# Shaping a nanobody against a PIN-family toxin

The target is a putative PIN-family toxin from a toxin-antitoxin system, possibly a single domain of the full protein.

Target sequence: MGKKTKVVLDTNIWVSIFFNKTLGKEFDDLFNSGEIEVFVSEEILREIARVLEYPKIKTVLEKAGISSKEVLREISGLSKVVNPKRKLKIIREDPEDNKFLECALECGAEYIVSGDKHLLRAGEFEGIKIIPAREFIERMR

Starting nanobody: EVQLVESGGGLVQTGDSLRLSCAASGSITGIFIMAWFRQAPGKQRELVARVNDAGDEEYADFAKVRFTISRDTAKQTVYLQMSSLRPEDTAVYYCAVIRFVRYYWGQGTQVTVSS

The site is mostly helical, with hydrophobic residues such as I17, F18, L61 and L78 alongside the charged D28, E70, R73 and E74. The nanobody meets it with all three binding loops, CDR1, CDR2 and CDR3. Numbering is sequential along each chain and follows no antibody scheme.

Nothing here is measured: the structures are computed, and every binding outcome is inferred from them. Each mutant is built on, and compared with, the best design so far, called the current lead. Changes always refer to the nanobody.

## 1. What do I31H, V101L and Y103T do together?

The mutant is predicted to strengthen binding and becomes the current lead. In CDR1, H31 keeps isoleucine's contacts with target R73, E74 and G77. In CDR3, the longer L101 leaves target L61, A64 and I66 for F18 and F19, while T103 gives up tyrosine's hydrogen bond to the target A64 backbone. Leucine against aromatic rings is a plausible gain, but no single change can take the credit.

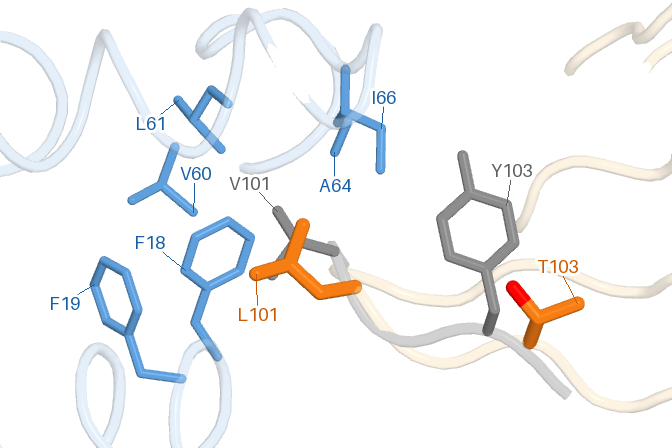
V101L and Y103T near target F18, F19, L61, A64 and I66, with old side chains gray, new ones orange and target residues blue. In every panel, a dashed line is a polar contact in that particular model; the text counts only contacts that most of the models share.

## 2. How does the lead respond to A54V, R99K and F100L?

It ranks far lower, with no reliable bound structure, so the changes are dropped. In the lead, A54 of CDR2 only grazes target R73. CDR3's R99 forms a salt bridge with target D28 and a hydrogen bond to N32, while F100 lies among the target's hydrophobic residues. Two well-connected side chains change at once, leaving the cause open.

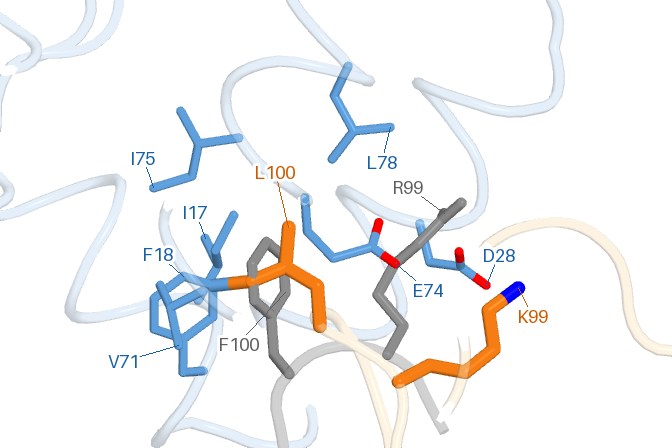
F100L and R99K with target F18, D28, E74 and L78.

## 3. What happens with E58Q and F100L?

The modelled interaction gets stronger, and this mutant becomes the current lead. Position 58 in CDR2 stays marginal, beside target G65. L100 keeps target F18, L78 and the backbone hydrogen bond to E74, trading I17, V71 and I75 for F31. The nanobody's L101 also picks up target L61 and I66, so the smaller neighbor may let CDR3 settle differently. F100L alone evidently does not explain the previous mutant's collapse.

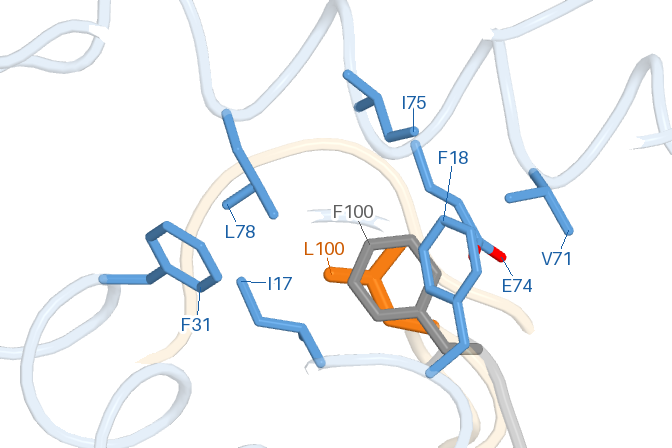
F100L among target I17, F18, F31, V71, I75 and L78.

## 4. Where do I28D, A54V and I98R take the design?

This combination is computed to be strongly unfavorable and is set aside. V54 now rests against target R73, and R98 in CDR3 hydrogen-bonds to the target A64 backbone. However, the new CDR1 aspartate makes no lasting contact, and the nanobody's H31 and R99 lose target R73 and E74, respectively. New contacts can come at the expense of existing ones.

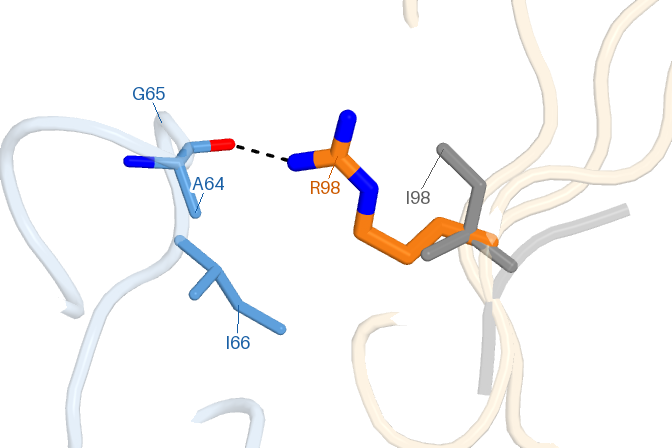
I98R beside target A64, G65 and I66.

## 5. What does L101F do on its own?

It is predicted to weaken binding greatly, and no dependable pose emerges. The lead's L101 fits against target F19, L61 and I66. Phenylalanine is also hydrophobic, but its broad, rigid ring probably cannot fit the same space. Leucine stays.

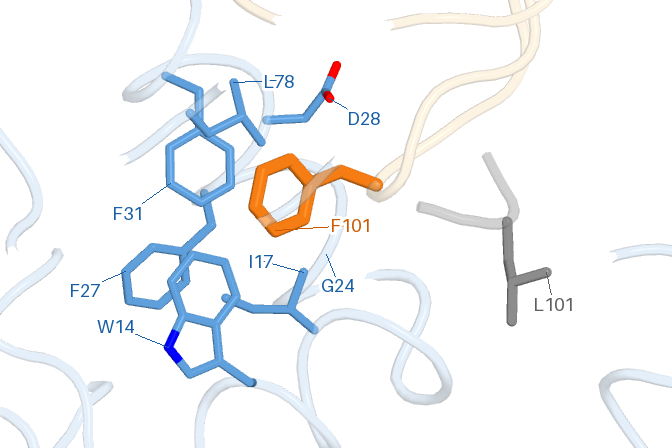
L101F laid onto the lead's pose, with target W14, I17, F27, F31 and L78.

## 6. How do I28K and R99H fare?

The mutant ranks far lower and is not kept. K28 in CDR1 gains contact with target N32. H99 still hydrogen-bonds to target D28, but loses arginine's salt bridge and its contacts with N32 and E74. Shorter and mostly neutral, histidine seems a poor substitute beside these acids, though the lysine may contribute to the result.

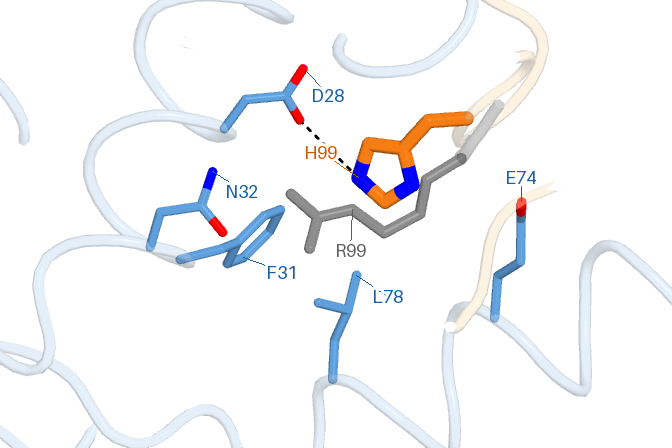
R99H with target D28, N32, E74 and L78.

## 7. What follows from L100Y?

The modelled interaction gets much weaker, so leucine remains. Tyrosine reaches target V71 and I75 and hydrogen-bonds to the W14 backbone. Meanwhile it loses target F31 and L78, and the nanobody's L101 comes away from L61 and I66. The extra hydrogen bond apparently cannot pay for fitting a larger, more polar side chain into this hydrophobic patch.

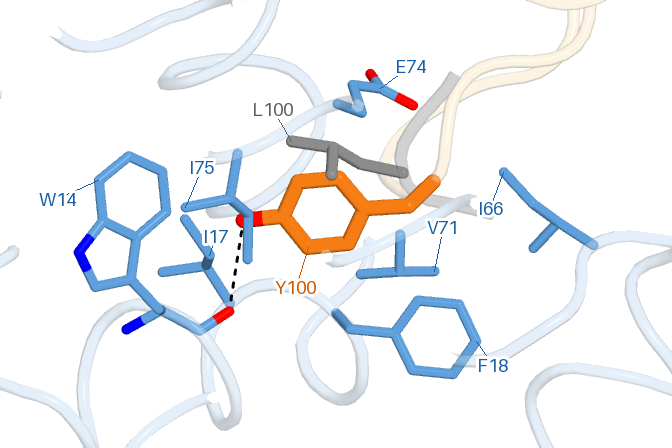
L100Y among target W14, F18, V71, E74 and I75.

## 8. What is the effect of S27Y?

This mutant is expected to be a weaker binder and is left behind. The CDR1 tyrosine touches target N32, just as serine does, and finds no new partner. Elsewhere, the nanobody's H31 loses target E74, and R99 loses E74 and L78. Added bulk at the edge may shift the central contacts.

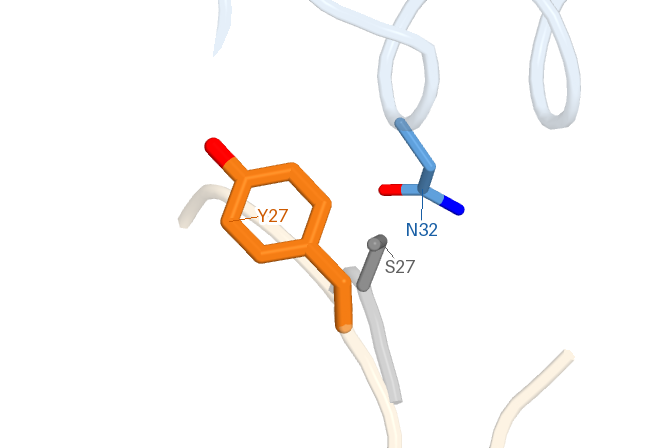
S27Y beside target N32.

## 9. What comes of pairing R99Q with R102H?

The pair is computed to be highly unfavorable, yields no trustworthy complex and is discarded. Both CDR3 arginines contact target D28 in the lead, R99 through a salt bridge and R102 while also touching K25. Removing both positive charges probably leaves that aspartate poorly matched, although their separate contributions are unresolved.

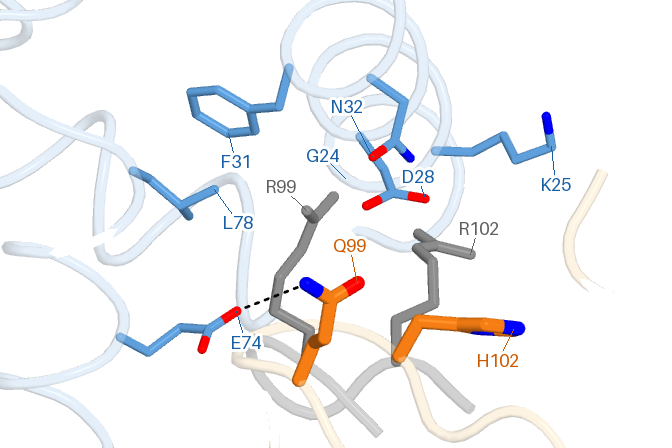
R99Q and R102H with target K25, D28, N32 and E74.

## 10. How does the design handle I33V with R99K?

It ranks far lower, without a credible pose, and the lead stands. Valine shortens a CDR1 side chain that lies against target E70. Lysine keeps the charge at 99 but lacks arginine's flat guanidinium group, which can hydrogen-bond to target D28 and N32 together. Either loss could matter.

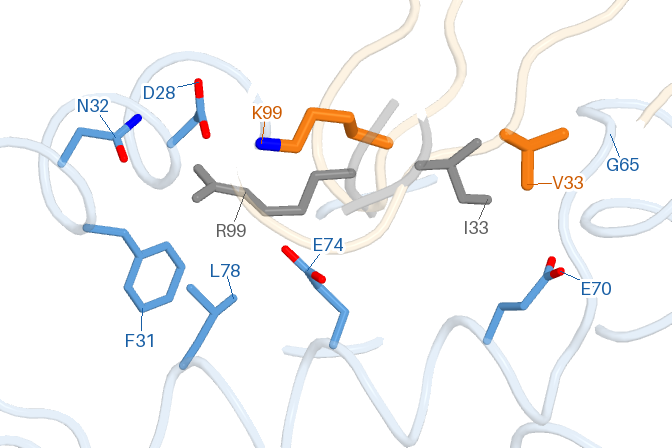
R99K and I33V with target D28, N32, E70 and E74.

## 11. What do F32Y, L100F and R102Y bring?

Together they are predicted to weaken binding, and none is kept. Position 32 in CDR1 only brushes target E74 with either ring. F100 moves toward target W14, V71 and I75 and away from F18, F31 and L78, while Y102 keeps target K25 but loses D28. The nanobody's L101 also loses target L61, again suggesting that a ring at 100 disturbs its neighbor.

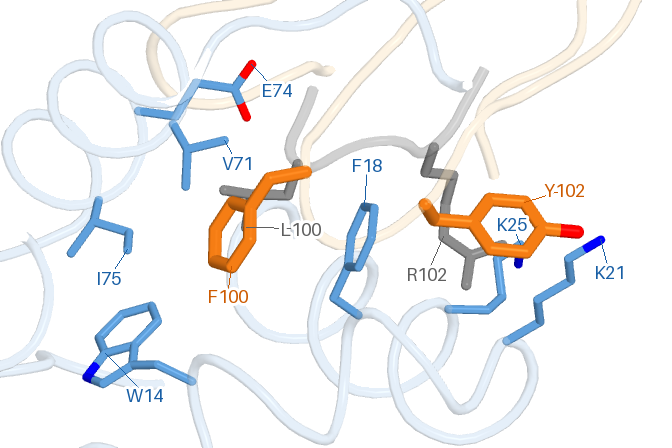
L100F and R102Y with target W14, F18, K25, V71 and I75.

## 12. What about I28M, I33N and L101F?

The mutant is expected to be a far weaker binder, has no convincing pose and is dropped. In CDR1, methionine replaces a residue that scarcely meets target N32, and polar asparagine replaces the isoleucine against target E70. L101F has this effect even alone, so little can be learned about its companions.

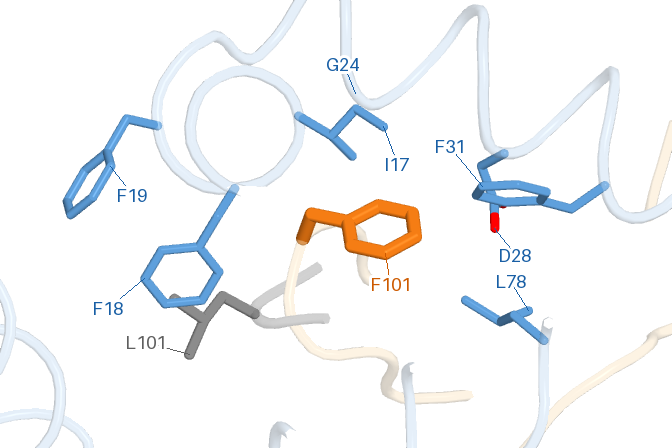
L101F with target I17, F18, F19, F31 and L78.

## 13. What difference does R102L make?

Predicted binding is about the same, and the lead keeps its arginine. L102 gives up target D28 but lies along K21 and K25, whose long hydrocarbon stems can suit leucine. A charge at 102 therefore looks dispensable, at least while R99 is present.

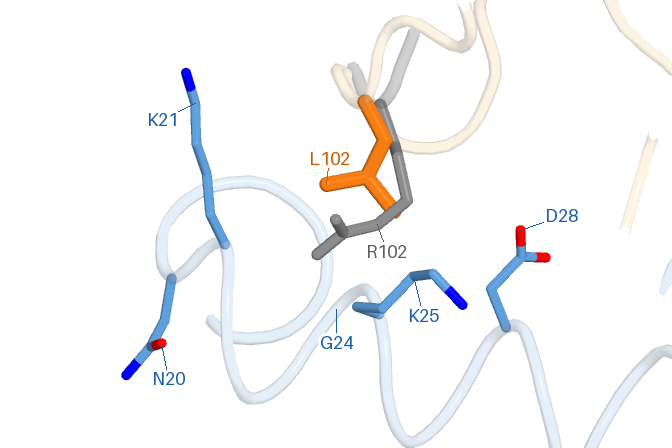
R102L near target K21, K25 and D28.

## 14. How do I28V, I98L and R99K work out?

The modelled interaction gets weaker, so the lead is unchanged. V28 gains a backbone hydrogen bond to target N32, and L98 stays as peripheral as isoleucine. K99 preserves the salt bridge to target D28 but loses N32, E74 and L78. Lysine can thus support a bound pose, though it seems to do only part of arginine's job.

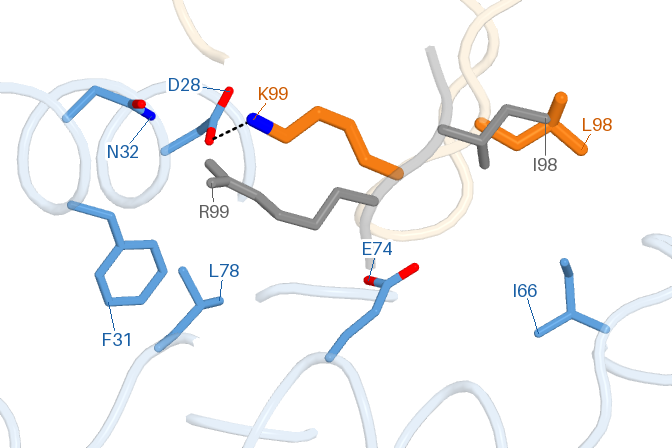
R99K and I98L with target D28, N32, I66, E74 and L78.

## 15. What does L100F do by itself?

Restoring phenylalanine is computed to be unfavorable, and leucine is retained. The ring regains target I17, V71 and I75 but loses F31, while the nanobody's R99 loses target E74 and L101 loses I66. This isolates the preference for leucine at 100 in this lead. A side chain that touches more of the target may still fit its loop less well.

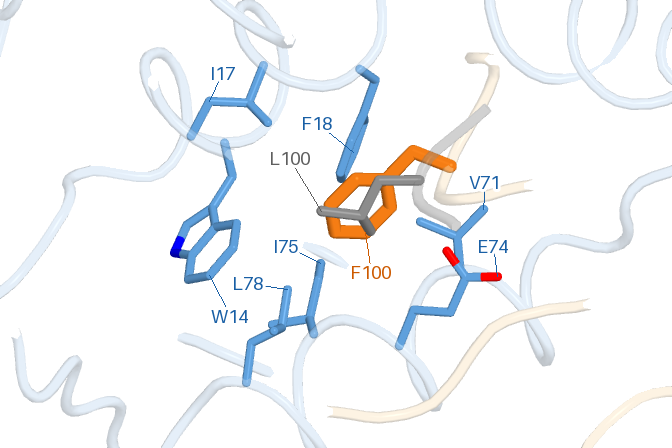
L100F among target I17, F18, V71, I75 and L78.

## 16. What results from H31Y, L100Y and L101F?

The mutant ranks far lower, cannot be placed reliably and is not carried forward. Larger rings replace the histidine against target R73 and E74 and both leucines on the hydrophobic patch. L100Y and L101F are each predicted to be very damaging alone, so crowding is a likely cause and H31Y cannot be judged.

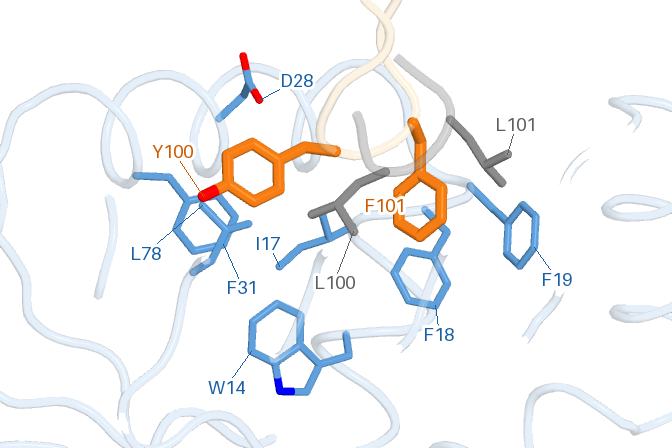
L100Y and L101F laid onto the lead's pose, with target F18, F19, F31 and L78.

## 17. How does I98Q play out?

It is predicted to strengthen binding and gives a new lead. Like isoleucine, this CDR3 glutamine only skims target I66 and E74, so its own contacts do not explain the gain. Elsewhere, the nanobody's T29 gains target L78 and a backbone hydrogen bond to N32, and R102 hydrogen-bonds to the target I17 backbone while losing some packing. The benefit may come indirectly, through loop shape.

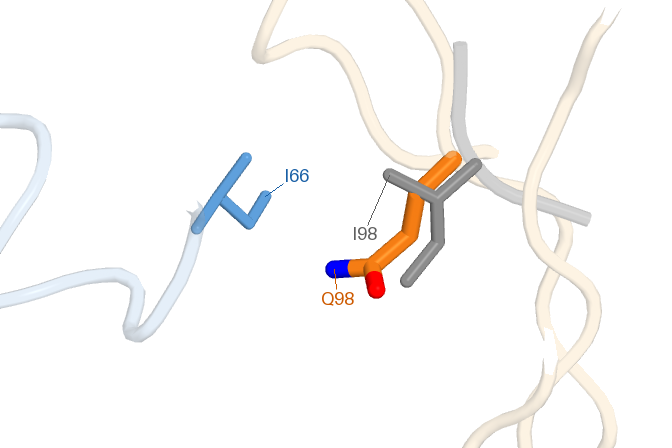
I98Q beside target I66.

## What this target wants from a binder

The best design overall carries I31H, E58Q, I98Q, F100L, V101L and Y103T. It ranks far higher than the start, and its interface is predicted with confidence.

Final sequence: EVQLVESGGGLVQTGDSLRLSCAASGSITGHFIMAWFRQAPGKQRELVARVNDAGDEQYADFAKVRFTISRDTAKQTVYLQMSSLRPEDTAVYYCAVQRLLRTYWGQGTQVTVSS

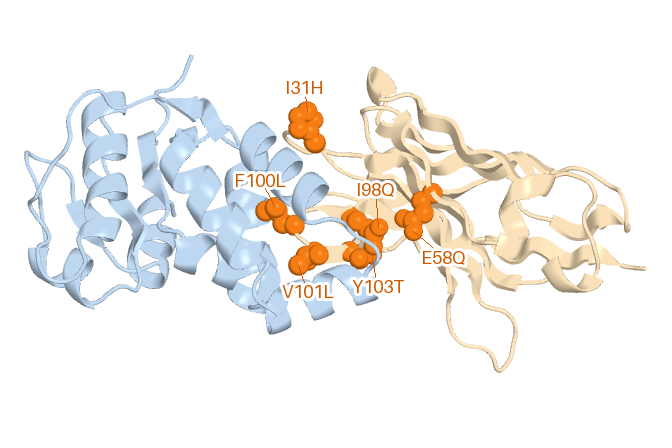
The final complex, with the target pale blue, the nanobody pale orange and side chains that differ from the start as orange spheres.

The predictions favor two medium-sized aliphatic side chains at the center of CDR3. L100 lies against target F18 and L78, with a backbone hydrogen bond to E74, while L101 covers F18, F19, L61 and I66. Arginine appears best at 99, where it links target D28, N32, E74 and L78. Every mutant replacing it ranks lower, although each has other changes too. Position 102 accepts leucine as well as arginine, and glutamine is favored over isoleucine at 98.

Around this center, the final model has nanobody T29 hydrogen-bonding to target F31 and N32, H31 against R73 and E74, and I33 and N52 against E70. Its D53 pairs with target R73, and Y104 hydrogen-bonds to target D28. These contacts are sensible to preserve, though none is tested alone.

The predictions argue against aromatic rings at 100 or 101, tyrosine at 27 and giving up R99. Above all, they favor side chains that fit together across the loops over a residue that gains contacts at its neighbors' expense.